A loop tyrosine, flanked by two leucines on one side and two glycines on the other, was the most distinctive residue of the site addressed on the target, a bacterial VOC domain-containing protein. The binder was a nanobody of 126 residues. All structures and outcomes described here came from computational prediction, and none was measured experimentally.

Target sequence: MIEGISAITLGTHDMARAVHFYRSLGFELLYGGEAAAFTSFRAGTGYLNLTAQPDDKHWSWWGRVIFYVADVDGTYERARAADWQPSSTPRDAEWGERYFHLTDPDGHELSFARPLS

Starting nanobody sequence: QVQLVESGGGLVQAGGSLRLSCAASGRSSSLLAVGWFRQAPGKEREIVGAILLPANEPYYADSVRGRVTISRDYAQNTVYLQMNSLKPEDTAVYYCAAALPFEGGKMEDESNYKYWGQGTQVTVSS

Residues were numbered sequentially along each chain, rather than by an antibody scheme. In the starting model, the nanobody's L32 (CDR1), L52 (CDR2), and F102 and M107 (CDR3) surrounded that tyrosine, Y31. CDR3 formed backbone hydrogen bonds with the target loop and a salt bridge with R23 on a target helix, while CDR2 lay against strands bearing F38, S40, Y47 and N49. Each round was compared with the parent sequence, the best design up to that point.

## Round 1: P54S and G104S

The substitutions P54S in CDR2 and G104S in CDR3 were expected to reduce affinity. In the parent, P54 rested on the target's S40 and Y47 and hydrogen-bonded through its backbone to N49, while G104 paired backbone to backbone with the target's G32. The variant could not be placed confidently on the target, and the loss could not be assigned to either serine.

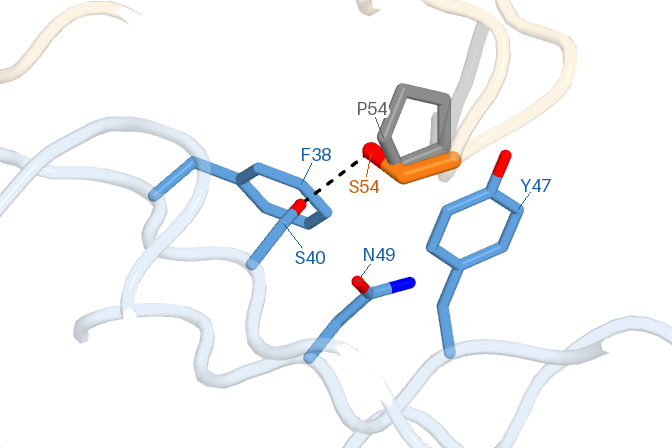
P54S beside target residues F38, S40, Y47 and N49, with the old side chain in gray, the new one in orange and the target in blue. The close-ups each come from a single predicted structure, whose polar contacts are dashed; the text follows the consensus of the predictions, so the two can differ.

## Round 2: L32M, P101S and G104A

Combining L32M, P101S and G104A was also expected to reduce affinity. The binder's L32 had touched the target's L30 and Y31, and P101 had leaned on L30. No reliable binding mode emerged. A more flexible methionine, the loss of the rigid proline ring or a methyl group at position 104 could each have contributed.

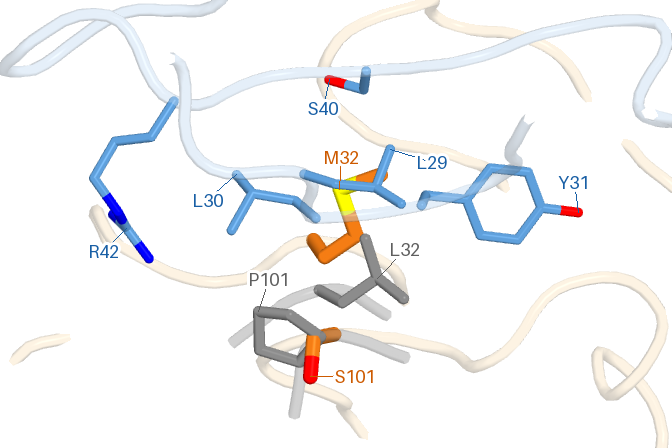
L32M and P101S near target residues L29, L30, Y31, S40 and R42.

## Round 3: L53W and G104L

With L53W and G104L, the expected affinity fell below that of the parent sequence. The binder's L53 had only grazed the target's Y47, whereas G104 held the backbone bond to G32. Both replacements added bulk, which may have been hard to accommodate, although the predicted complex was too uncertain to locate any clash.

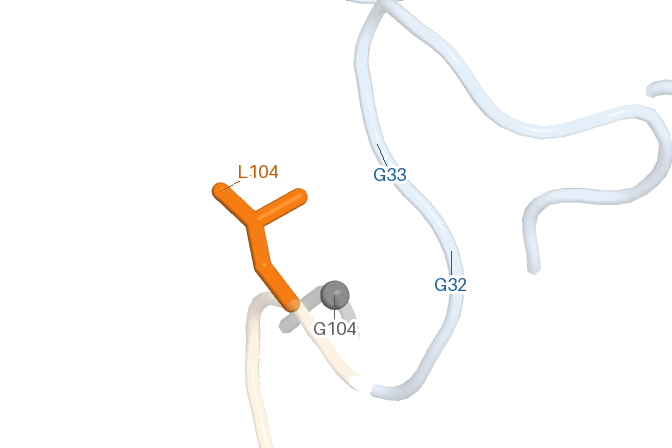
G104L next to target residues G32 and G33.

## Round 4: L52I and G104R

The pair L52I and G104R was expected to reduce affinity. The binder's L52 had bridged the target's Y31 and F38, and the variant again lacked a dependable orientation. These four variants had all replaced G104, suggesting that close backbone pairing with the target's G32 favored a residue without a side chain. That remained an inference, because G104 was never changed alone.

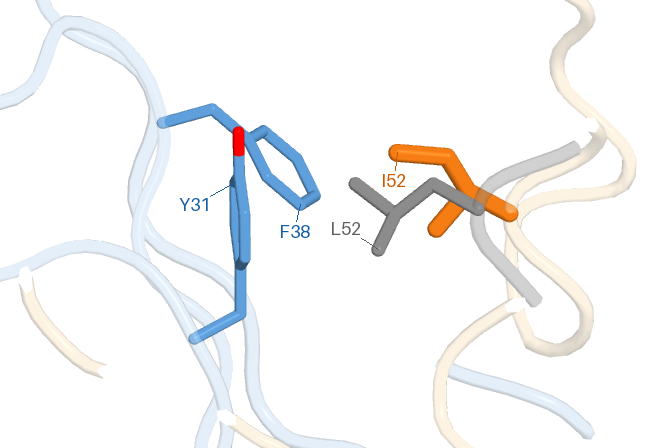
L52I with target residues Y31 and F38, the variant laid onto the earlier design's pose.

## Round 5: L32I, F102G and G105L

Together, L32I, F102G and G105L were expected to enhance affinity, and this variant became the parent sequence. I32 preserved the contacts with the target's L30 and Y31. G102 gave up the phenylalanine's contact with Y31 but kept the backbone hydrogen bond to L30. Where G105 had made no lasting contact, L105 lay against Y31 and hydrogen-bonded to it through the backbone. Nonpolar cover of the tyrosine thus shifted along CDR3, a plausible source of the gain, though no substitution was isolated.

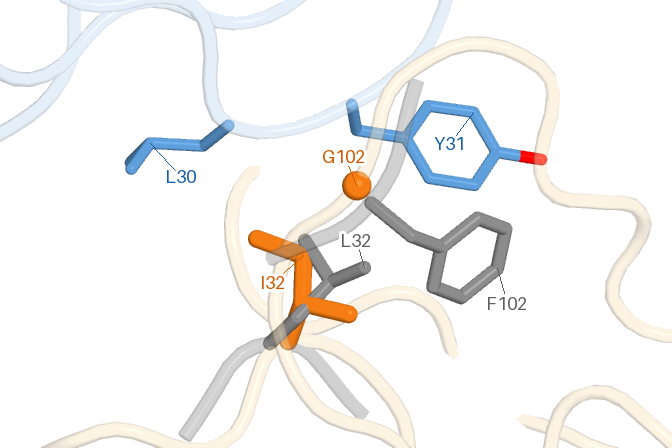
F102G and L32I alongside target residues L30 and Y31.

## Round 6: P101L, G102F and E103Y

The consecutive substitutions P101L, G102F and E103Y were expected to reduce affinity sharply. In the parent, P101 and G102 engaged the target's L30, and E103 formed the salt bridge with R23 while touching L29 and G33. No trustworthy arrangement was found for the variant. Phenylalanine at 102 had been accommodated in the starting design, so the loss of the negative charge or the proline seemed a likelier cause.

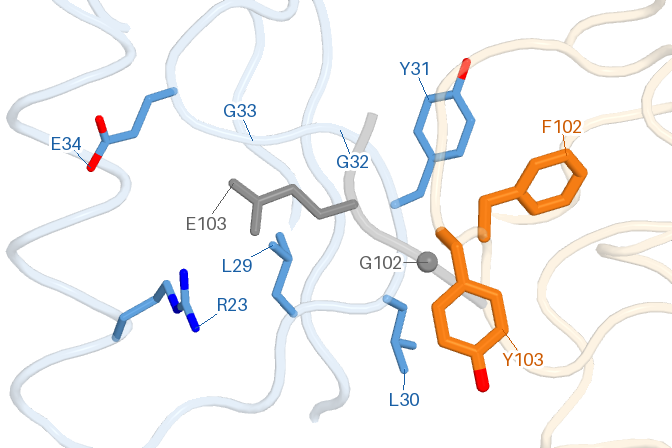
G102F and E103Y with target residues R23, L29, L30, Y31, G32, G33 and E34.

## Round 7: A55V and L105W

Introducing A55V and L105W was expected to reduce affinity. V55 still touched the target's F38 and W105 still touched Y31, but the backbone hydrogen bonds from binder position 105 to Y31 and from P54 to N49 disappeared. The larger side chains may have nudged their loops out of hydrogen-bonding alignment without reaching any new partner.

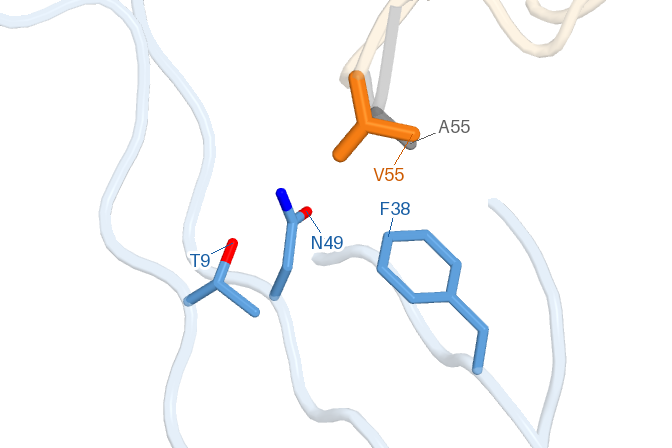
A55V near target residues T9, F38 and N49.

## Round 8: G102F, E103P and L105F

A large reduction in affinity was expected from G102F, E103P and L105F. These positions had anchored CDR3 to the target's L30, R23 and Y31, respectively, and the variant could not be positioned with confidence. Proline cannot form a salt bridge and restricts the backbone, making it a reasonable suspect, although the added aromatic rings could also have crowded the loop.

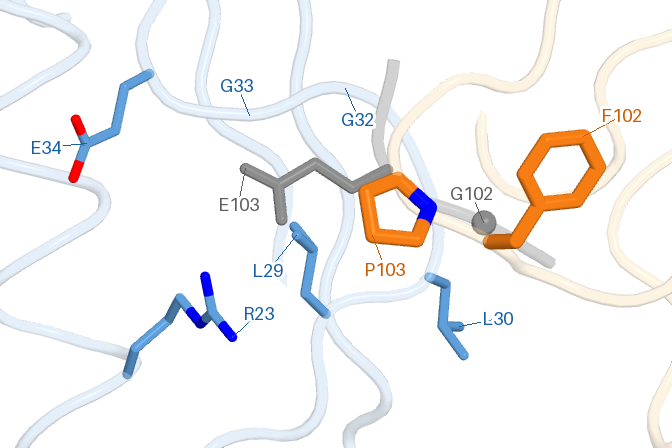
E103P and G102F with target residues R23, L29, L30, G32, G33 and E34.

## Round 9: A55G and S111E

The variant carrying A55G and S111E was expected to lose much of its affinity. The binder's A55 had rested on the target's F38, while S111 in CDR3 had no persistent partner. The modelled binding mode became unreliable, perhaps because glycine both removed the methyl group facing F38 and loosened CDR2.

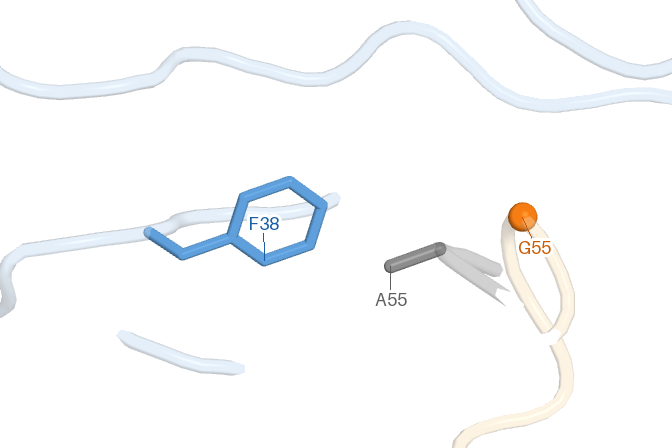
A55G beside target residue F38.

## Round 10: P54S and E57I

Pairing P54S with E57I was expected to enhance affinity, and both were carried forward. S54 retained the contact with the target's Y47 and the backbone bond to N49, and it hydrogen-bonded to S40, which proline had merely touched. I57 settled against F38, where glutamate had made no steady contact. A hydroxyl thus met a hydroxyl and an aliphatic group met an aromatic ring, and either match could have helped. The result also cast further suspicion on G104S in round 1.

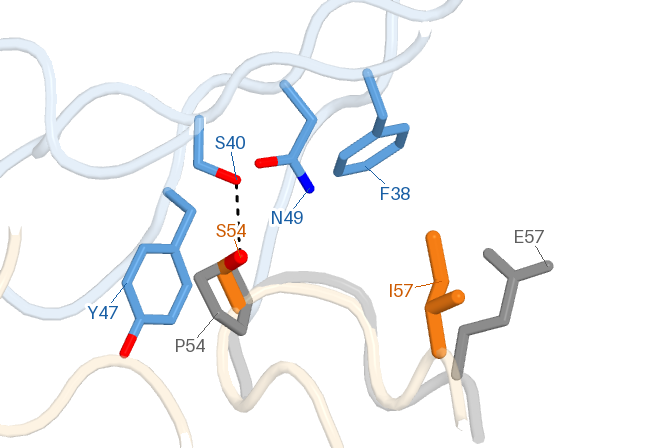
P54S and E57I with target residues F38, S40, Y47 and N49.

## Round 11: S54A, N56G and I57F

Changing CDR2 by S54A, N56G and I57F was expected to reduce affinity greatly. A54 stayed against the target's Y47 but lost the hydrogen bonds to S40 and N49. F57 still met F38, and binder position 56 remained free of stable contacts. The missing polar bonds were the most visible explanation, though a more flexible loop or a bulkier residue at 57 may have added to it.

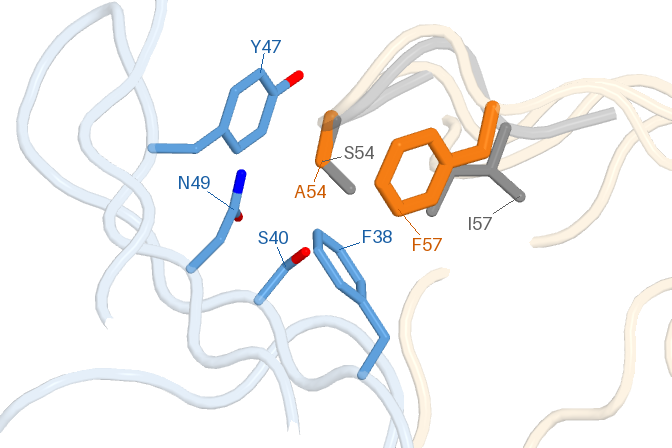
S54A and I57F with target residues F38, S40, Y47 and N49.

## Round 12: A33L and S111E

An enhancement of affinity was expected from A33L and S111E, which gave the next parent sequence. In CDR1, L33 reached the target's Y31, which the shorter alanine had not steadily done. E111, like the serine before it, stayed clear of the target. Fuller burial of the tyrosine was therefore the likelier benefit. The tolerance of E111 here also pointed toward A55G as the difficulty in round 9.

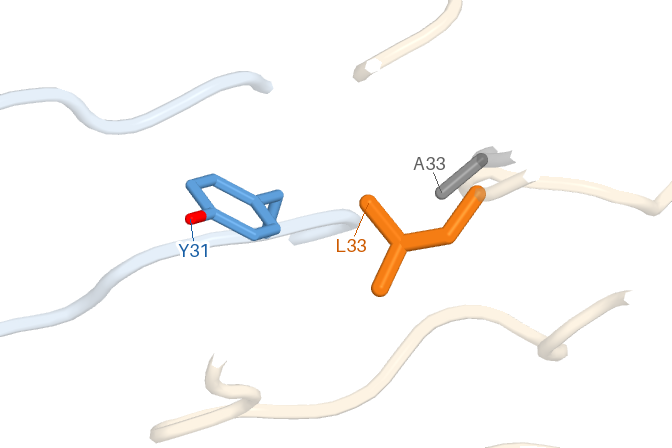
A33L beside target residue Y31.

## Round 13: S28T and S54P

S28T with S54P, a return to the original proline, was expected to reduce affinity substantially. Neither residue at binder position 28 engaged the target consistently. P54 touched the target's S40 and Y47 but had no hydroxyl with which to bond to S40. This supported a role for the serine's hydrogen bond, although an indirect effect of T28 was not excluded.

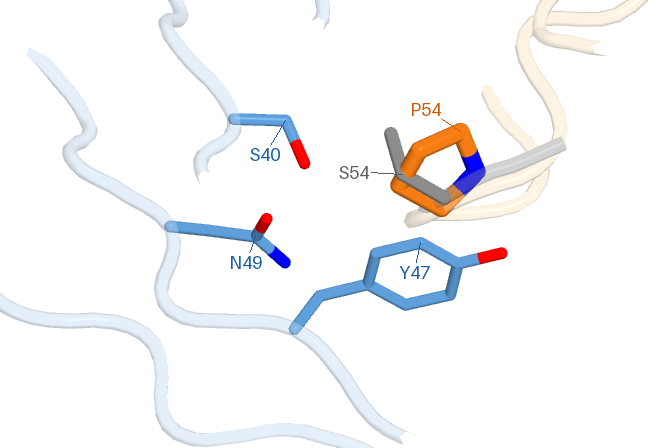
S54P with target residues S40, Y47 and N49.

## Round 14: L33K and I57V

Expected affinity dropped steeply with L33K and I57V. K33 no longer held the target's Y31, and V57 no longer held F38. Lysine's charged tip probably preferred solvent, while valine, one carbon smaller than isoleucine, apparently fell short of the ring. Both hydrophobic character and reach seemed to matter, but their shares could not be separated.

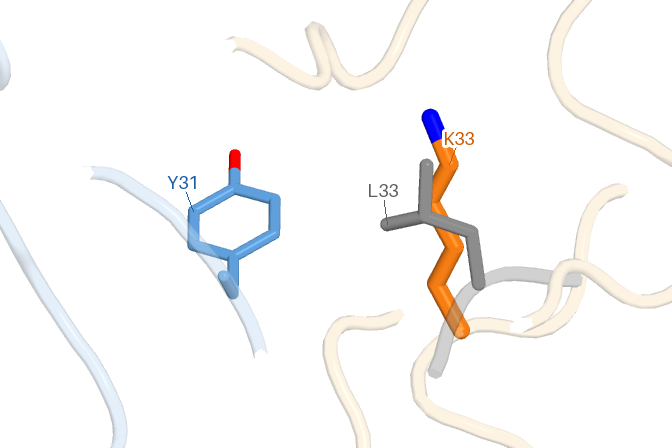
L33K beside target residue Y31.

## Round 15: S54P and E103P

The two prolines introduced by S54P and E103P were expected to reduce affinity by a wide margin. P54 again forfeited the hydrogen bond to the target's S40. P103 lost the salt bridge with R23 and the contacts with L29 and G33, and the neighboring G104 lost its backbone bond to G32. The disturbance thus extended beyond the substituted residues, consistent with proline distorting CDR3.

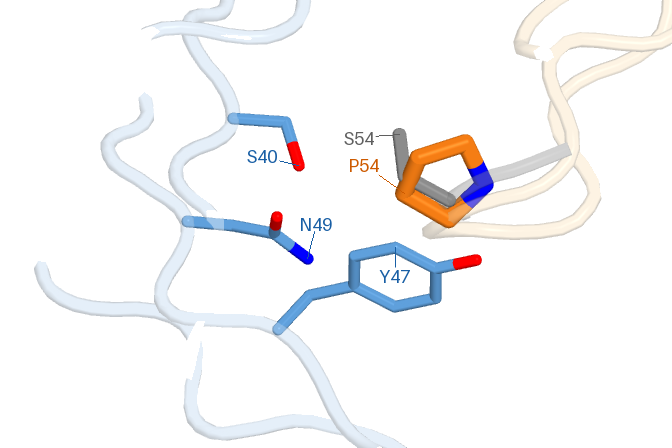
S54P with target residues S40, Y47 and N49.

## Round 16: S54T and A55Q

S54T and A55Q were expected to reduce affinity markedly. T54 kept the hydrogen bond to the target's S40 and lay against S40 and Y47. Q55 remained on F38 and gained hydrogen bonds to T9 and N49. These contacts did not explain the outcome, although crowding or the cost of removing water from the glutamine amide might have outweighed the added bonds.

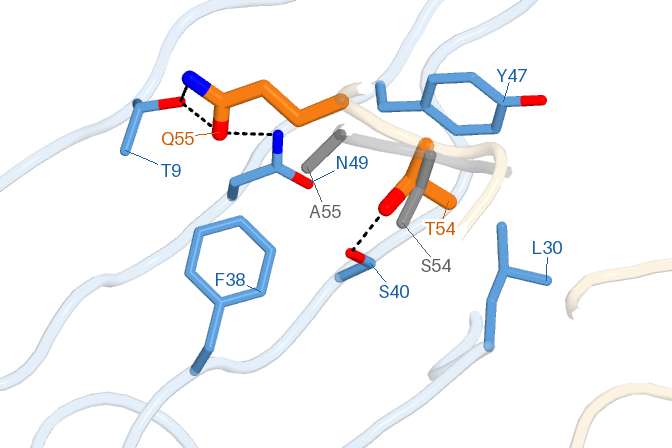
S54T and A55Q with target residues T9, L30, F38, S40, Y47 and N49.

## The final design and the preferences of the site

The best design overall came from round 12 and carried L32I, A33L, P54S, E57I, F102G, G105L and S111E. Its interface was modelled with confidence, and it was expected to have far higher affinity than the starting nanobody.

Final nanobody sequence: QVQLVESGGGLVQAGGSLRLSCAASGRSSSLILVGWFRQAPGKEREIVGAILLSANIPYYADSVRGRVTISRDYAQNTVYLQMNSLKPEDTAVYYCAAALPGEGLKMEDEENYKYWGQGTQVTVSS

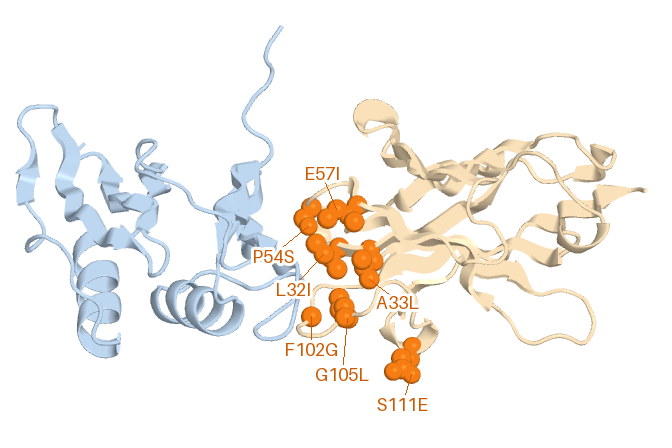
The final complex, with the target in pale blue, the binder in pale orange and the side chains that differ from the start as orange spheres.

The predictions favored surrounding the target's aromatic rings with aliphatic side chains: the binder's L33, L52, L105 and M107 around Y31, and L52, A55 and I57 on F38, with I32 and P101 covering the target's L30. They also favored a few well-placed polar interactions, namely a small hydroxyl at binder position 54 for S40, an acidic residue at 103 for R23, and backbone pairing from G102 and G104 to the target's L30 and G32.

Because substitutions always came in combination, the cautions were inferred from recurring or chemically plausible patterns. The predictions disfavored designs with any side chain at binder position 104, loss of the glutamate at 103, lysine at 33, aromatic bulk at 105, valine or phenylalanine at 57, or a departure from serine at 54 or alanine at 55.